# Substitutions in a nanobody against a GIY-YIG domain-containing protein

The target is a GIY-YIG domain-containing protein, or possibly one domain of it.

Target sequence: MNYTYILRCRDGSLYTGWTNNLEKRLACHNEGKGAKYTRARRPVELAYYETFQTKEEAMRREWEIKRMTRAGKILLIEKQWKSGKK

Starting nanobody sequence: QLQLVESGGGLVQAGGSMRLSCAASRNIKLIMAIWHRQAPGKQRELVAKITLSSISYADSVKGRFTISRDNTKNTVYLQMNSLKVEDTAVYYCAANSIDSGVMYWGQGTQVTVSS

However plausible they seem, the structures and binding effects described here are computed predictions, not measurements.

## 1. N96->W

The substitution N96->W, in the binder's CDR3 loop, makes predicted affinity fall sharply from that of the starting design. The asparagine lies against target Y49 and hydrogen-bonds to it, whereas the variant cannot be placed reliably on the target. Tryptophan is probably too bulky for this polar site.

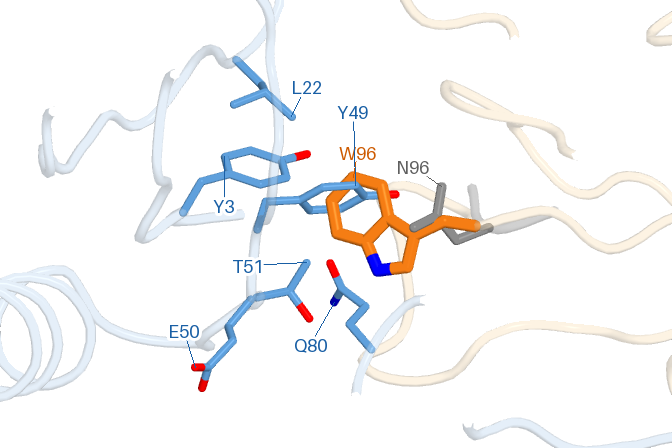
N96->W laid onto the earlier pose near target Y3 and Y49, with the old side chain gray, the new one orange and target residues blue. Dashes in these pictures mark polar contacts in a single prediction; only those that persist from model to model count as bonds in the text.

## 2. S97->L

Also in CDR3, S97->L brings a predicted loss. The residue's backbone still hydrogen-bonds to target Y49, but binder N96 loses its bond to that tyrosine and binder M32 parts from target A47. The larger leucine may nudge its neighbours out of position.

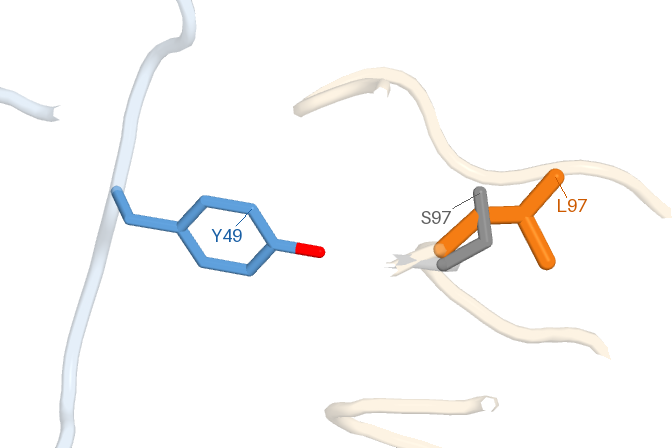
S97->L beside target Y49.

## 3. M32->Q and I34->G

With M32->Q and I34->G in CDR1, predicted affinity is essentially unchanged, and neither is kept. Glutamine retains methionine's contacts with target Y49 and W81, and replaces packing against target L46 and A47 with hydrogen bonds to their backbone. Glycine hardly reaches W81, which also loses binder T51 but gains binder H36. These exchanges may roughly cancel.

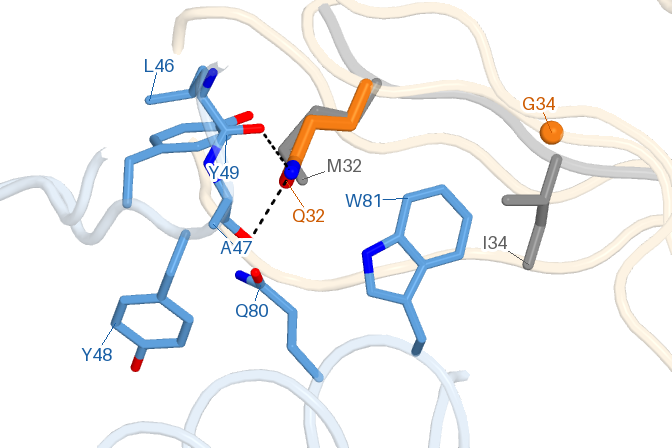
M32->Q and I34->G near target L46, A47, Y49 and W81.

## 4. A33->V and G101->N

Combining A33->V in CDR1 with G101->N in CDR3 leaves predicted affinity about level. Position 33 has little contact in either form. Asparagine 101 trades glycine's backbone hydrogen bond to target Q80 for contact with target Y49 and E50, while binder M103 shifts from target Q80 and W81 to S83.

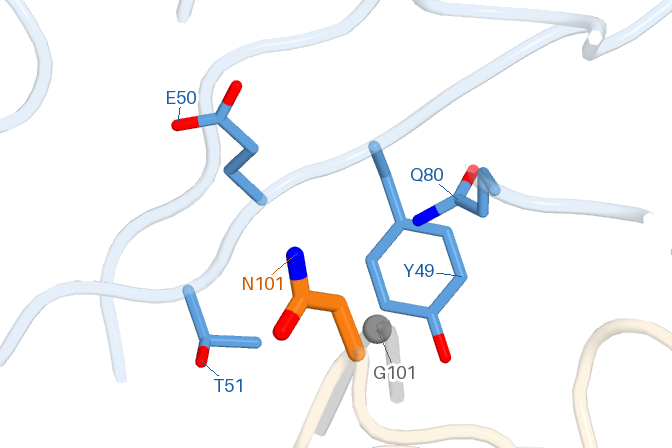
G101->N among target Y49, E50, T51 and Q80.

## 5. S53->R

A large predicted loss follows S53->R in CDR2. Serine sits against target L26 and hydrogen-bonds to the backbone of target V44. The variant yields no dependable complex, suggesting that a long, charged side chain does not fit between this helix and strand.

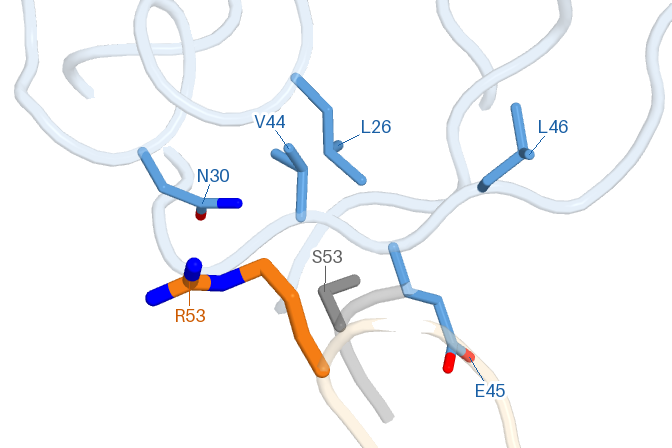
S53->R near target L26, N30 and V44.

## 6. M103->D and Y104->W

Predicted affinity falls steeply with M103->D and Y104->W at the end of CDR3. Originally, M103 touches target Q80 and W81 and pairs its backbone with that of target K85, which Y104 also contacts. The variant's placement is uncertain. A charge replacing a hydrophobic contact could be costly, but so could the larger ring.

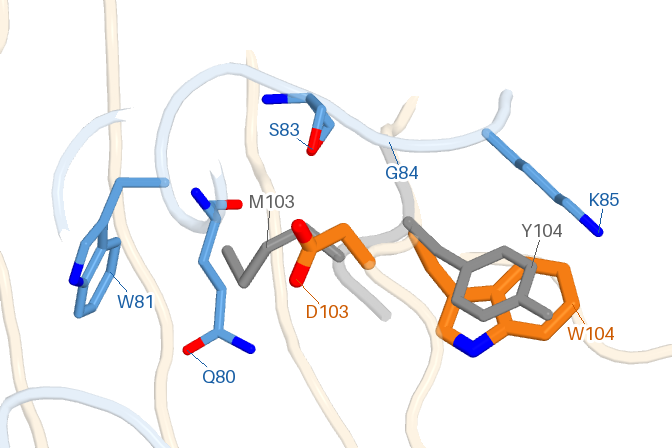
M103->D and Y104->W overlaid on the earlier pose, near target Q80, W81 and K85.

## 7. I98->E and G101->P

The CDR3 pair I98->E and G101->P gives a predicted gain, and this variant replaces the start as the best design so far. Glutamate keeps the backbone hydrogen bond to target Y3 but gives up isoleucine's packing there. Proline rests against target Y49, while binder positions 101 and 103 both let go of target Q80. Proline's ring may stiffen the loop in a useful shape, although neither substitution is tested alone.

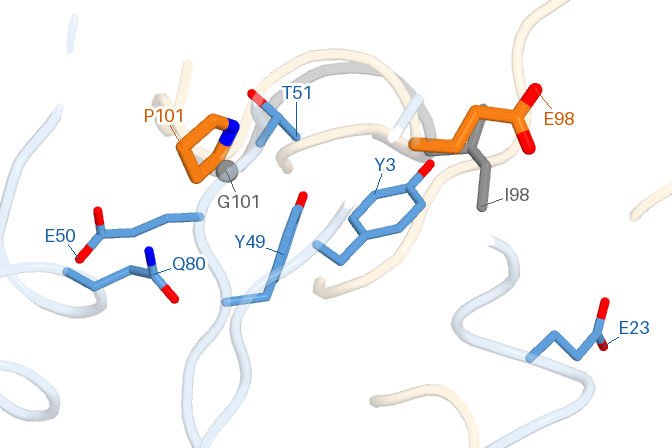
I98->E and G101->P with target Y3, Y49 and Q80.

## 8. M32->Y, S53->N and S97->I

Together, M32->Y, S53->N and S97->I, one in each CDR, cause a large predicted loss. Beforehand, M32 nestles between target W81 and the strand from L46 to Y49, S53 touches target L26, and the S97 backbone bonds to Y49. No trustworthy arrangement emerges afterwards. All three side chains grow, so crowding is a plausible cause.

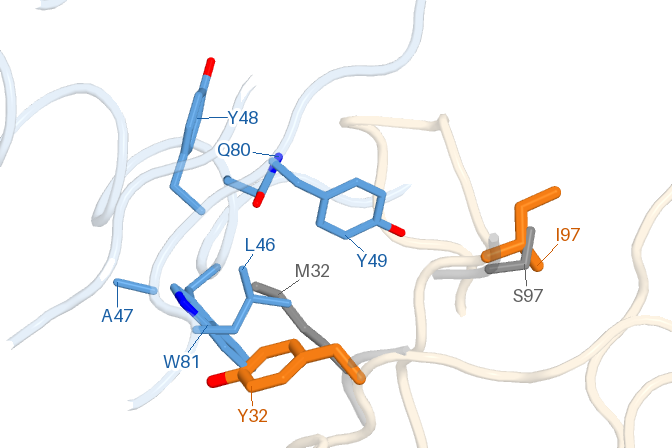
M32->Y and S97->I superimposed on the earlier pose, near target L46 to Y49 and W81.

## 9. I34->G, T51->A and I55->T

Predicted affinity rises when I34->G in CDR1 joins T51->A and I55->T in CDR2, and all three are carried forward. Position 51 moves its contact from target W81 to L46, which binder L52 now touches too. Glycine 34 nearly loses W81, binder S54 loses its hydrogen bond to target E45, and position 55 has no lasting contact before or after. The smaller alanine may let CDR2 settle against hydrophobic L46.

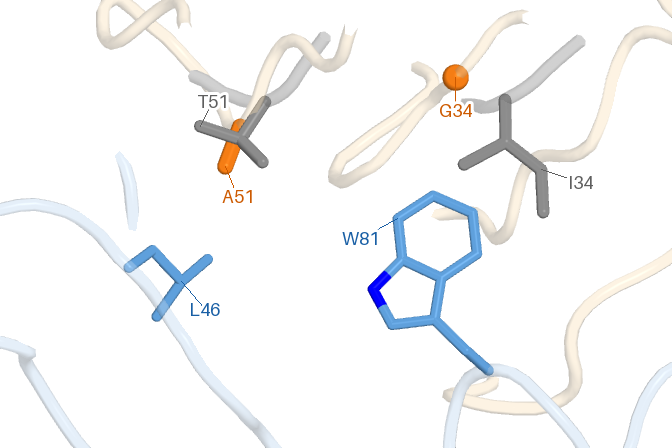
T51->A and I34->G beside target L46 and W81.

## 10. I31->F, K49->V and Y104->W

The variant with I31->F, K49->V and Y104->W, spanning all three CDRs, shows a large predicted loss. Phenylalanine extends the contact with target Y49 to L22 and L46, valine keeps target W81 while removing a positive charge near target R8, and tryptophan lies along target K85 and K86. These changes look favorable, but binder E98 loses its bond to target Y3, and binder P101 leaves target E50 and T51. Disturbing CDR3 may outweigh the added packing.

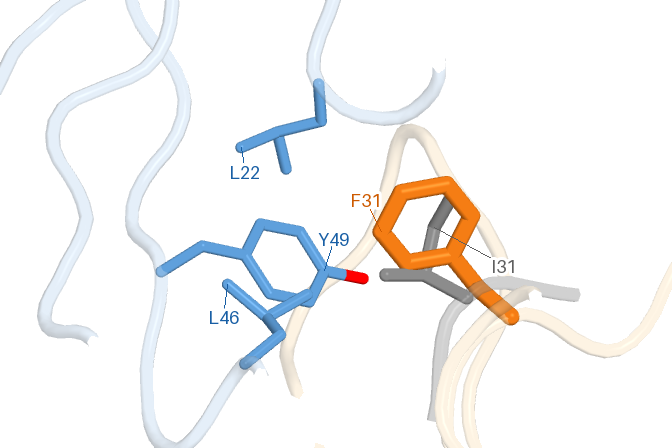
I31->F with target L22, L46 and Y49.

## 11. E98->R

Reversing a CDR3 charge with E98->R makes predicted affinity fall. Arginine leans on target Y3 and forms a salt bridge with target E23, but the backbone hydrogen bond to Y3 disappears. That bond may be worth more than the new ion pair, especially as E23 already has a partner in binder K29.

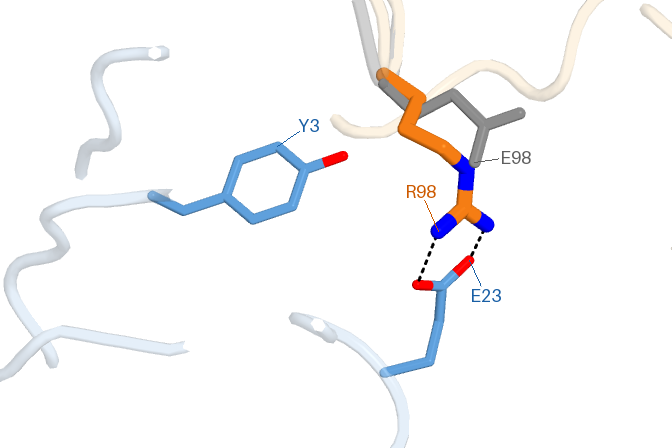
E98->R with target Y3 and E23.

## 12. K29->L

In CDR1, K29->L makes no appreciable difference to predicted affinity and is not retained. The salt bridge to target E23 dwindles to a glancing contact, while binder I31 gains target L22. Either the bridge contributes little, as is common for ion pairs exposed to water, or the new packing compensates.

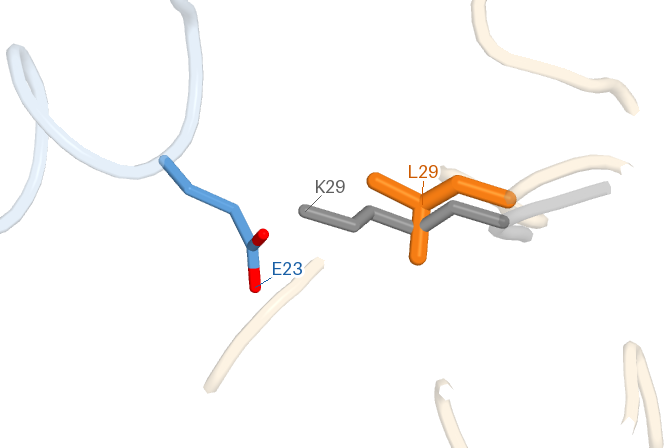
K29->L beside target E23.

## 13. S100->R and Y104->F

A predicted loss accompanies S100->R and Y104->F in CDR3. Position 100 loses its backbone hydrogen bond to target Y49, and position 104 its faint contact with target K85. Binder E98 also loses its bond to target Y3, and binder P101 its contact with target E50. A new backbone bond from binder M103 to target S83 apparently cannot make up for this.

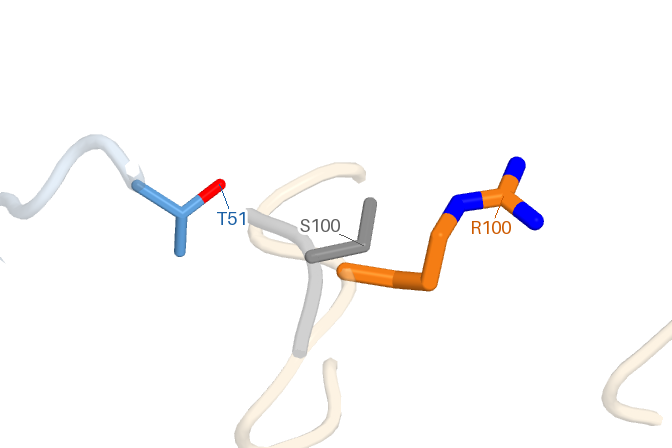
S100->R near target T51.

## 14. I28->T, E98->D and P101->G

With I28->T in CDR1 and E98->D and P101->G in CDR3, predicted affinity falls. Position 28 makes no consistent contact either way, and aspartate preserves the backbone bond to target Y3. Glycine recovers its bond to target Q80 but forfeits proline's packing across target Y49, E50 and T51. This fits a useful role for proline without isolating it.

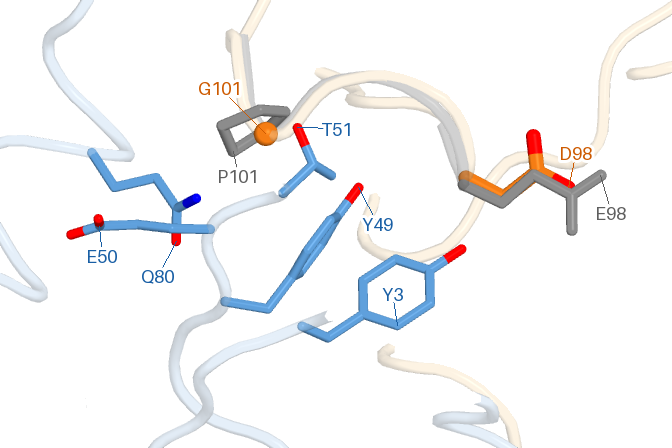
P101->G and E98->D with target Y3, Y49, E50, T51 and Q80.

## 15. I31->R and S100->V

Pairing I31->R in CDR1 with S100->V in CDR3 produces a large predicted loss. Both original residues engage target Y49, I31 through its side chain and S100 through its backbone. The variant cannot be modelled with confidence, so it is unclear whether the new charge or the branched valine is responsible.

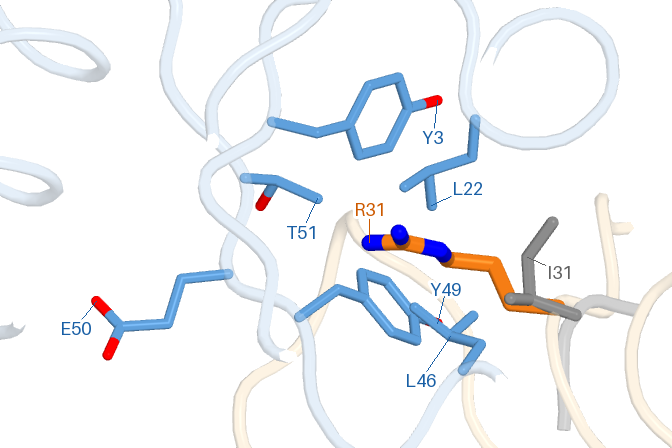
I31->R laid onto the earlier pose, near target L22, L46 and Y49.

## 16. G34->I

Restoring isoleucine in CDR1 with G34->I yields a predicted gain and becomes part of the best design so far. Isoleucine presses against target W81, which glycine only grazes, and binder A51 now reaches that residue too. Hydrophobic cover for the tryptophan probably explains the effect. The predicted gain in variant 9 therefore seems to come from its CDR2 substitutions, despite the glycine.

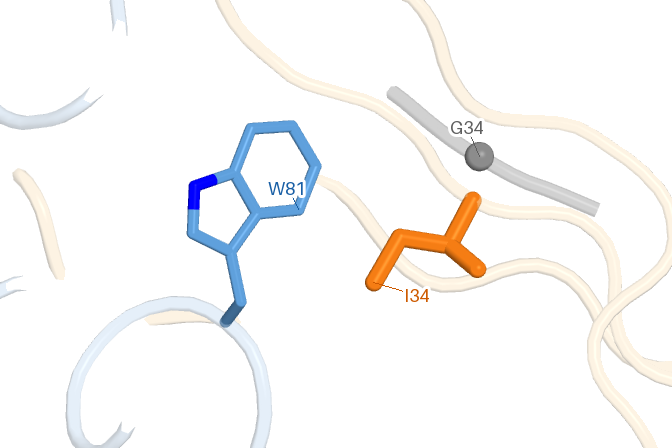
G34->I beside target W81.

## 17. E98->V, S100->Y and Y104->W

Changing CDR3 by E98->V, S100->Y and Y104->W makes predicted affinity fall sharply. Valine touches target Y3 without the backbone hydrogen bond, tyrosine merely brushes target Y49 where serine bonded to it, and tryptophan loses target K85. Binder M103 gains contacts with target W81 and S83, but the lost interactions appear to matter more.

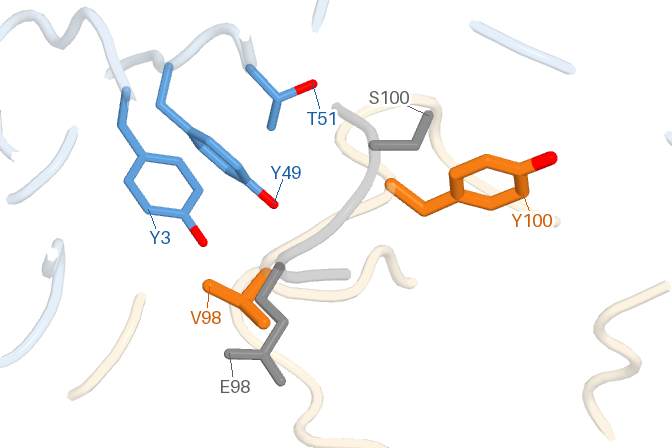
E98->V and S100->Y with target Y3, Y49 and T51.

## What this target wants from a binder

Variant 16 is the best overall, with predicted affinity far above that of the start. It carries T51->A, I55->T, I98->E and G101->P.

Final sequence: QLQLVESGGGLVQAGGSMRLSCAASRNIKLIMAIWHRQAPGKQRELVAKIALSSTSYADSVKGRFTISRDNTKNTVYLQMNSLKVEDTAVYYCAANSEDSPVMYWGQGTQVTVSS

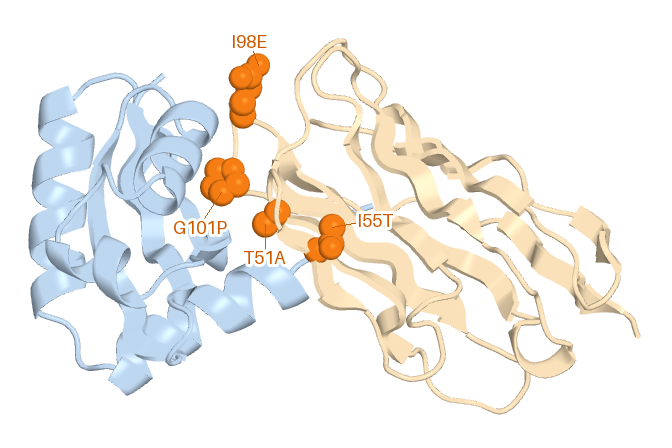
The final complex, with the target pale blue, the binder pale orange and side chains that differ from the start as orange spheres.

The predictions favor modestly sized hydrophobic side chains around target L46, Y49 and W81, supplied by binder I31, M32, I34, A51 and L52. Isoleucine is preferred to glycine at 34, while alanine at 51 is supported only together with threonine at 55. The salt bridge from binder K29 to target E23 appears dispensable.

In CDR3, they favor preserving hydrogen bonds: from N96 and the backbones of S97 and S100 to target Y49, from the E98 backbone to target Y3, and from the M103 and W105 backbones to target K85. Small polar residues suit 96, 97 and probably 100, and glutamate at 98 with proline at 101 is the best pairing tried.

The main thing to avoid is added bulk. Tryptophan at 96, leucine at 97 and arginine at 53 or 98 each bring a predicted loss alone. Every variant replacing binder Y104 does too, though always alongside other substitutions. Extra contacts bring no predicted gain here when they cost CDR3 its hydrogen bonds to the target's tyrosines.